User: The target is a bacterial arsenate reductase: MTVKKSPKRKRSARARARRVQFLHKPGCTTCTKARDFMERRGYQLQYRDLWKEPLSAAELEKLIGTRDHGEFLNTHSEVYREKKLAENPPTRREAVRMMAKEPGLIRRPLIVAGGRVVLGFDEKGMARLF

The starting binder is a nanobody, numbered sequentially along its chain: QVKLEESGGGLVQAGGSLRLSCAASGSTSSIDLMGWFRQAPGKEREFVADIELLLDTTYYADSVKGRFTIYRDNYKNTVYLQMNSLKPEDTAVYYCNAFNYETGTDYWGQGTQVTVSS

The predicted pose of the binder on its target:
């Protein structure tokens, strides 16, 4: 049974439904662009600074889900280059361990709404969140 | 279908504490957020706190920050609201809410009365 939106009084729930988790590094240019894009569209961003509150391995496993872990790797990071990850792609287990230890290895921002995750500045993904 | 059962309401003096519980049953795998709203007589229902179930990320209304804590039990589909430093202004019926982002669907409990005396 689908519930039509108009029969329900959803003011508070609608405002909450546009609230998303914004996992970022403050001051990062890509994060700033994504923030501005989302705020212009009326999204309310709940921030998590990945350096102050790093993602655990368990949290990363939940975020990656059935997706390819390689999509979560920041290929522009110093860690990615130092460990030669382009030449030696890590297994999922290895990638999760490295990302939990080194927040810079994680693509940012990560924008989370329920089971949906948008990686980096992805206008199409951000526009389709809700 | 999701069913929510609240408990833990009651009468307490100002400055006191209560812990509300909300147990979810049914099709719970589709729930993204669980939380609490409250409604005082003659007022609109207002948001209190919620927890996002993927990462356990919490959010609080300004009026309750620092006094209320939301958390959940990983072994059960149960969310708790620890309410400390209660004020008469906190008097309301407290409703458990569960929400699905994809469908935009809200589920509500029956409510539990919290009364804070001066």
């Amino acid at each position: 049974m689908t519930v039509k939106k108009s029969p329900k009084r959803k003011r508070s729930a609608r405002a909450r439904a546009r609230r998303v988790q914004f996992l970022h590094k403050p001051g990062c240019t890509t994060c700033t662009k994504a923030r501005d894009f989302m705020e212009r569209r009326g999204y309310q961003l709940q921030y998590r600074d990945l350096w102050k509150e790093p993602l655990s391995a368990a949290e990363l496993e939940k975020l990656i889900g059935t997706r390819d872990h390689g999509e979560f790797l920041n290929t522009h990071s110093e860690v990615y280059r130092e460990k030669k990850l382009a030449e030696n792609p890590p297994t999922r287990r290895e990638a999760v361990r490295m990302m939990a230890k080194e927040p810079g290895l994680i693509r940012r921002p990560l924008i989370v709404a329920g089971g949906r995750v948008v990686l980096g500045f992805d206008e199409k993904g951000m526009a389709r969140l809700f | 279908q999701v069913k929510l059962e609240e408990s833990g309401g009651g009468l307490v003096q100002a400055g006191g504490s209560l812990r509300l519980s909300c147990a979810a049953s049914g099709s719970t795998s589709s729930i993204d957020l669980m939380g609490w709203f409250r409604q005082a007589p003659g007022k609109e229902r207002e948001f209190v706190a919620d927890i996002e179930l993927l990462l356990d990320t919490t959010y609080y209304a300004d009026s309750v920050k620092g006094r209320f804590t939301i958390y959940r039990d990983n072994y059960k589909n149960t969310v708790y609201l620890q309410m400390n430093s209660l004020k008469p202004e906190d008097t309301a019926v407290y409703y458990c809410n569960a929400f699905n982002y994809e469908t935009g669907t809200d589920y509500w409990g029956q409510g539990t009365q919290v009364t804070v005396s001066s």

Model: All structures and binding effects here come from computational prediction, not from laboratory tests.

User: In the binder's CDR2, L55 rests against the target's E59 and L63, and the backbone of T58 hydrogen-bonds to the target's Q46. Is L55->T/T58->E favourable?

Model: No, it is predicted to be strongly unfavourable. No reliable binding pose emerges. Shorter, more polar threonine may lose leucine's hydrophobic contact, though the added charge could also matter.

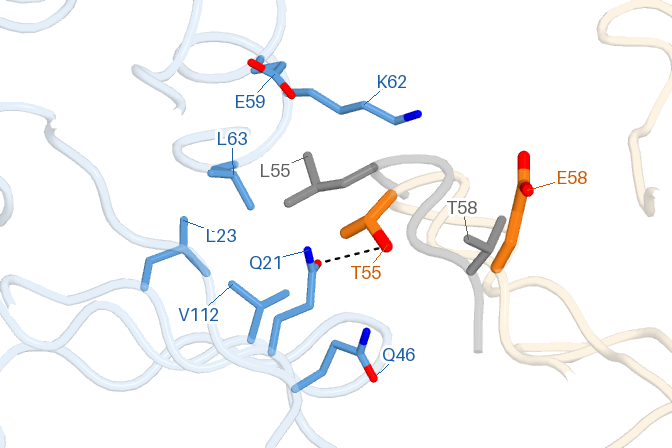
L55->T/T58->E near target Q46, E59 and L63, with old side chains gray, new ones orange and target residues blue. In every panel, a dashed line is a polar contact in that particular model; some don't hold up in repeat predictions, and the text doesn't count them.

User: What's the verdict on T57->S/Y101->F? T57 hydrogen-bonds to the target's Q21. Y101, in CDR3, contacts the target's A17, A113, G114 and F130 and hydrogen-bonds to its R19 backbone.

Model: Favourable: predicted binding is stronger, making this the best design so far. Serine keeps the Q21 bond. Phenylalanine loses the R19 bond and A17 contact but retains the rest. That largely nonpolar patch may suit a ring without a hydroxyl, though either change could explain the gain.

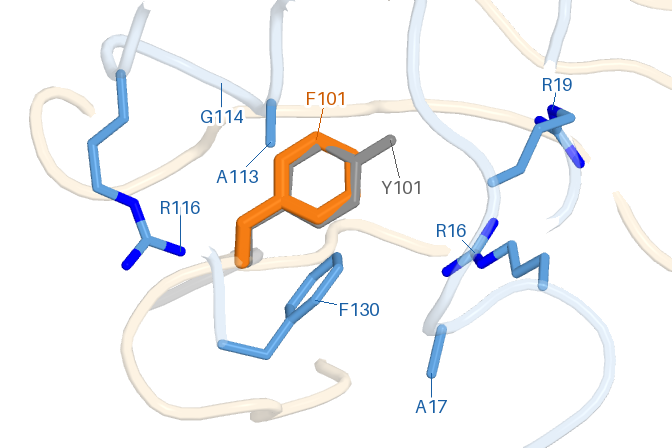
Y101->F beside target A17, R19, A113, G114 and F130.

User: Neither T28 in CDR1 nor G104 in CDR3 has a steady target contact. T28->I/G104->L would impair recognition. True?

Model: True, predicted recognition is impaired. I28 makes no lasting contact, L104 reaches the target's R14, and the binder's Y59 trades packing on target Q46 for a hydrogen bond to Q44. These contacts don't explain the decline.

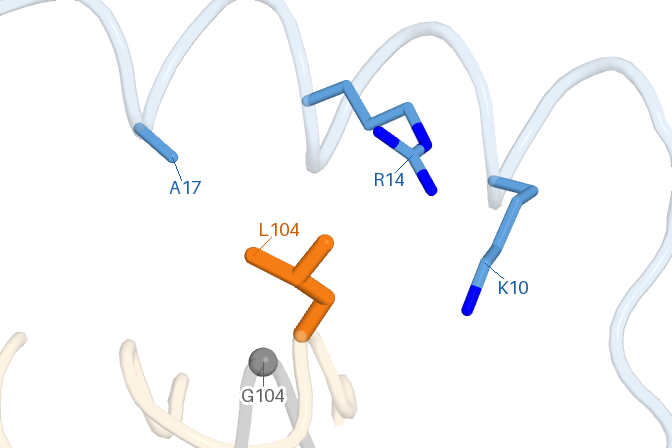
G104->L near target K10, R14 and A17.

User: L54 in CDR2 leans on the target's K62, and D106 in CDR3 forms a salt bridge with its R16. Would L54->I/D106->L alter binding?

Model: Yes, predicted binding is far weaker, with no dependable pose. Leucine cannot balance arginine's charge, and isoleucine's branching near the backbone may fit poorly. Either could be responsible.

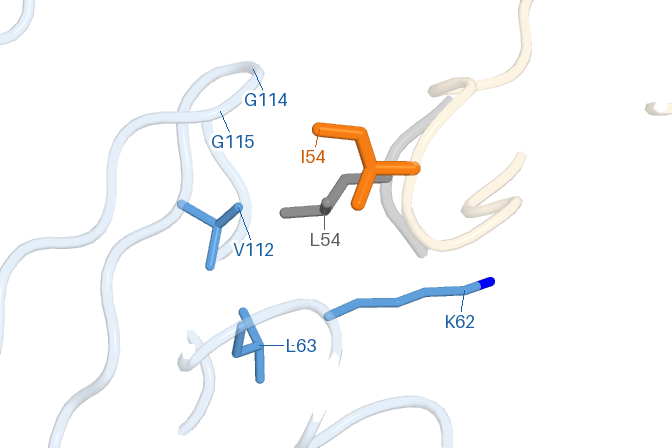
L54->I laid onto the earlier design's pose, near target K62 and L63.

User: D56 in CDR2 has no stable target contact, and E102 in CDR3 only grazes the target's R116. How does D56->Y/E102->Y stack up against the best design so far?

Model: Behind it in predicted binding. Y56 gains a hydrogen bond to the target's K62, while Y102 still only brushes R116. Removing two acids facing a positively charged target may cost more than the new contacts return.

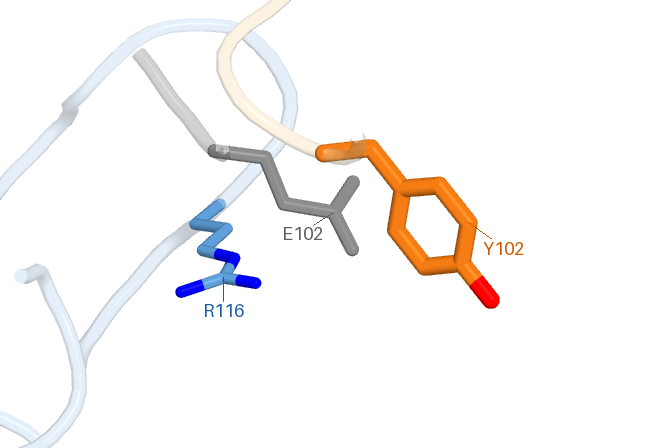
E102->Y beside target R116.

User: F99 in CDR3 lies against the target's R16 and A17, while G104 holds nothing steadily. Does F99->L/G104->L lose affinity?

Model: No, it gains substantially in predicted affinity and becomes the best design so far. The pose shifts. L99 sits against the target's A13 and R16, while L104 contacts A13 and R14 and hydrogen-bonds through its backbone to K5. The binder's E102 gains a salt bridge to target R116, F101 regains A17, and Y59 bonds to Q44.

G104->L was also in a losing variant, so context seems to matter. Perhaps the smaller residue at 99 lets both leucines settle against the target's helix.

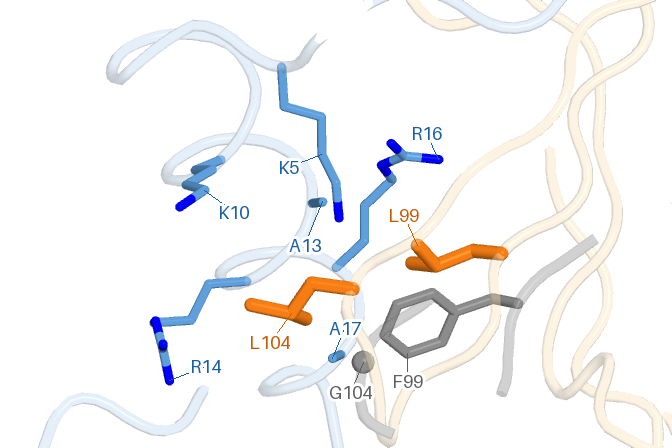
F99->L/G104->L among target K5, A13, R14, R16 and A17.

User: D56 has no lasting contact, while S57 touches and hydrogen-bonds to the target's Q21. Is D56->N/S57->I favourable?

Model: No, the prediction is unfavourable. N56 skims the target's K62, and I57 touches Q21 but has no hydroxyl to bond with it. The binder's T58 and Y59 also lose their hydrogen bonds, suggesting that isoleucine's bulk or the lost charge unsettles CDR2.

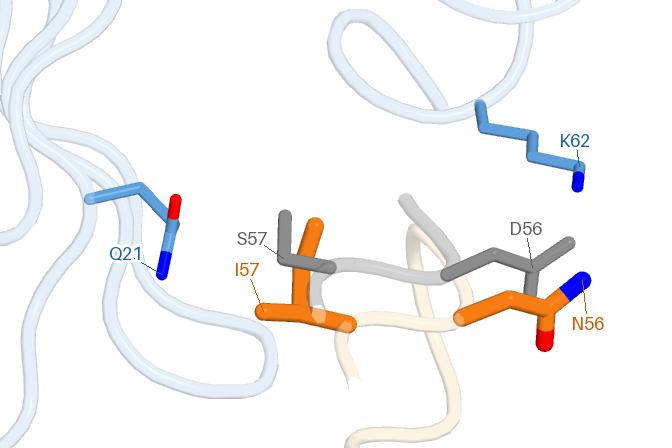
D56->N/S57->I near target Q21 and K62.

User: Y59 in CDR2 lies across the target's R19 and Q46 and bonds to Q44. L104 engages the target's K5, A13 and R14. What's the verdict on Y59->Q/L104->Q?

Model: Unfavourable: much weaker predicted binding. Q59 hardly reaches tyrosine's partners, and Q104 moves to the target's A17, bonding to its backbone. Flexible, polar glutamine probably replaces neither the broad ring nor the hydrophobic leucine well.

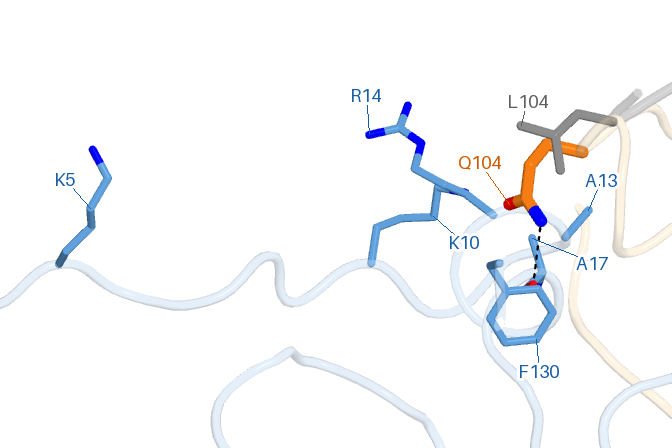
L104->Q near target K5, A13, R14 and A17.

User: L55 contacts the target's E59 and L63, while T103 in CDR3 has no steady partner. L55->N/T103->P would impair recognition. True?

Model: True, predicted recognition is severely impaired, and no trustworthy pose remains. Polar asparagine probably suits the target's L63 poorly, although proline could also distort CDR3.

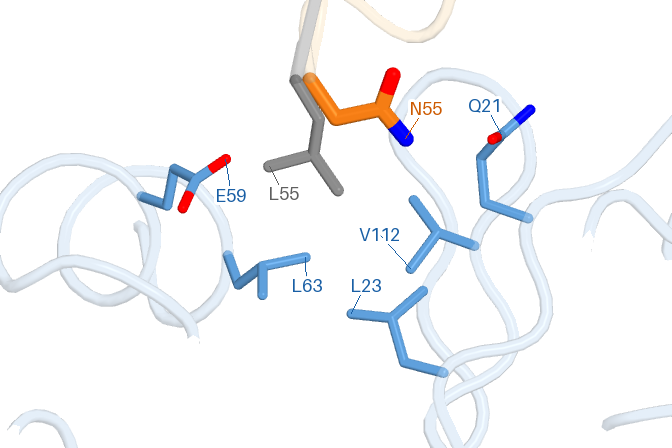
L55->N laid onto the earlier design's pose, near target E59 and L63.

User: L104 meets the target's K5, A13 and R14, and D106 now pairs with its R9 and R16. Would L104->G/D106->E alter binding?

Model: Yes, the modelled binding is much weaker. G104 keeps none of leucine's contacts. E106 touches A13 and pairs with R16, but no longer R9. The binder's F101 and E102 also leave target F130. Lost packing and a longer acid may both disturb CDR3.

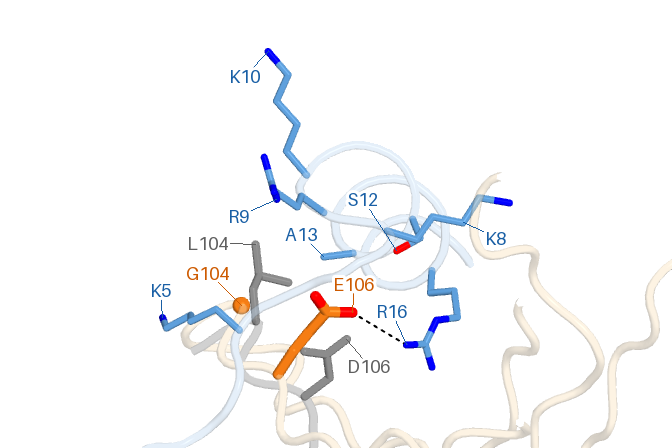
L104->G/D106->E near target K5, R9, A13 and R16.

User: D32 in CDR1 touches the target's G114, and F101 sits against its A17, A113, G114 and F130. How does D32->Y/F101->W stack up?

Model: It is predicted to trail the best design so far. Y32 adds target G115, and W101 keeps the same partners. However, the binder's E102 loses R116 and F130, and L104 loses A13. The larger rings may displace neighbouring contacts.

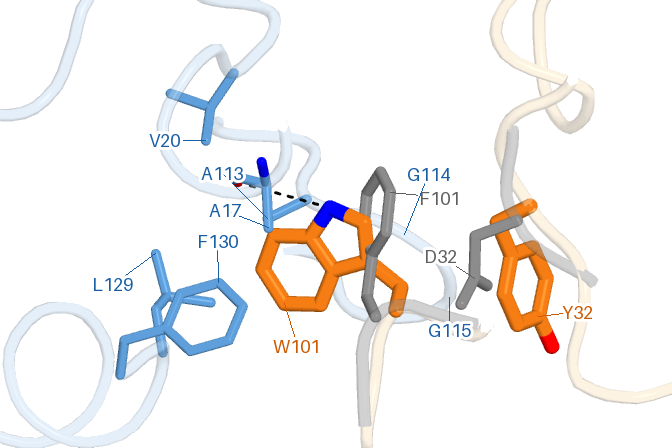
D32->Y/F101->W near target A17, A113, G114, G115 and F130.

User: S57 bonds to the target's Q21, and L104 lies against its A13 and R14 and bonds to K5. Does S57->T/L104->R lose affinity?

Model: Yes, a great deal of predicted affinity is lost. T57 keeps the Q21 bond and adds Q46, but R104 abandons the helix and only grazes target F130. The binder's D106 also loses R9. Arginine seems the likelier cause, since this helix is already rich in positive charge.

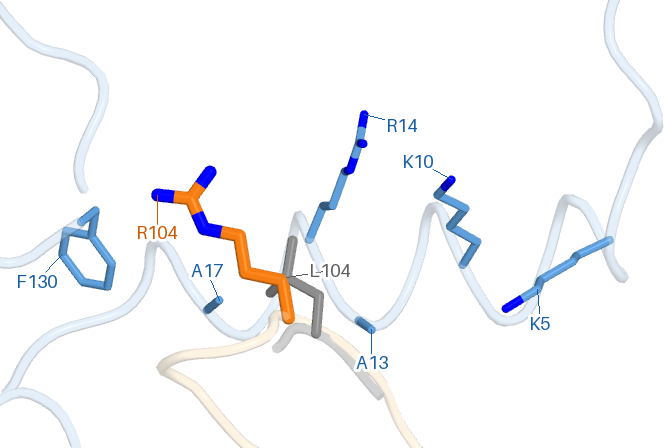
L104->R near target K5, A13, R14 and F130.

User: Y59 engages the target's R19, Q44 and Q46, while Y107 in CDR3 makes no consistent contact. Is Y59->K/Y107->F favourable?

Model: No, it is predicted to be markedly unfavourable. F107 finds no steady partner, K59 only brushes R19 and Q44, and the binder's F101 loses target A113 and F130. Like glutamine, lysine lacks a flat packing surface, and R19 may also repel it.

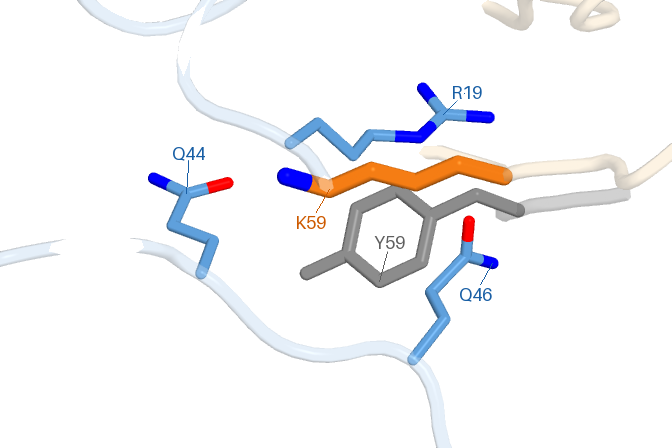
Y59->K beside target R19, Q44 and Q46.

User: L54 rests on the target's K62, and D56 has no regular partner. What's the verdict on L54->E/D56->E?

Model: Unfavourable: predicted binding is far weaker, and the pose is unresolved. An acid near lysine sounds attractive, but leucine's fit against the lysine's hydrocarbon stem may matter more. The longer acid at 56 could also contribute.

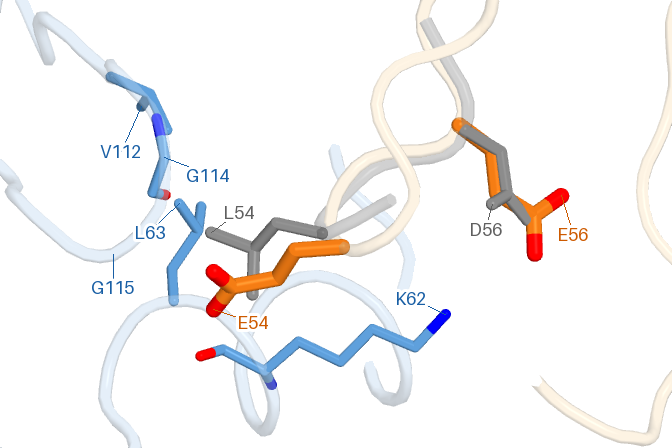
L54->E/D56->E laid onto the earlier design's pose, near target K62 and L63.

User: D50 in CDR2 forms a salt bridge with the target's R19, and L55 contacts its E59 and L63. D50->N/L55->R would impair recognition. True?

Model: True, predicted recognition falls sharply, with no credible pose. Asparagine removes the charge that pairs with R19, while arginine puts a bulky charged group near L63. Their effects cannot be separated.

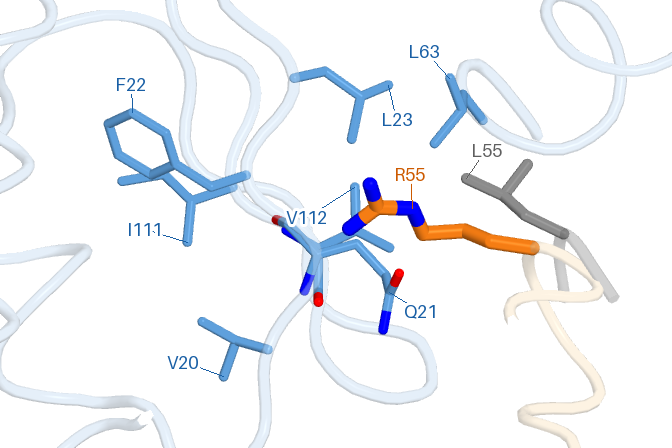
L55->R laid onto the earlier design's pose, near target L23, L63 and V112.

User: Which design is best overall, and what does this target want?

Model: The best carries T57->S/F99->L/Y101->F/G104->L and is predicted to bind far better than the start, with a confidently modelled interface: QVKLEESGGGLVQAGGSLRLSCAASGSTSSIDLMGWFRQAPGKEREFVADIELLLDSTYYADSVKGRFTIYRDNYKNTVYLQMNSLKPEDTAVYYCNALNFETLTDYWGQGTQVTVSS

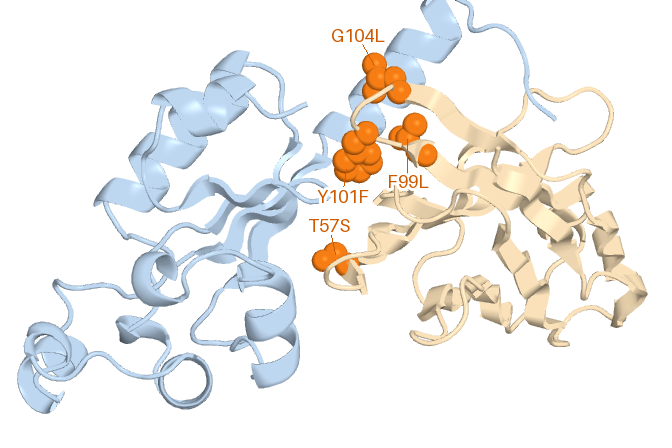
The whole final complex, with the target pale blue, the binder pale orange and side chains that differ from the start as orange spheres.

Model: Changes came in pairs, so preferences at single positions are inferences. In CDR3, the predictions favour leucines together at 99 and 104 against the target's helix around A13, and phenylalanine at 101 against its A17, A113, G114 and F130. In CDR2, they favour leucines at 54 and 55 against target K62, E59 and L63, a small hydroxyl-bearing residue at 57 for Q21, and tyrosine at 59 across R19, Q44 and Q46.

They also favour keeping acids opposite the target's arginines: D50 for R19, E102 for R116, and D106 for R9 and R16. They argue against polar or charged replacements for the interface leucines, positive charge at 59 or 104, and extra bulk that adds a contact while dislodging its neighbours.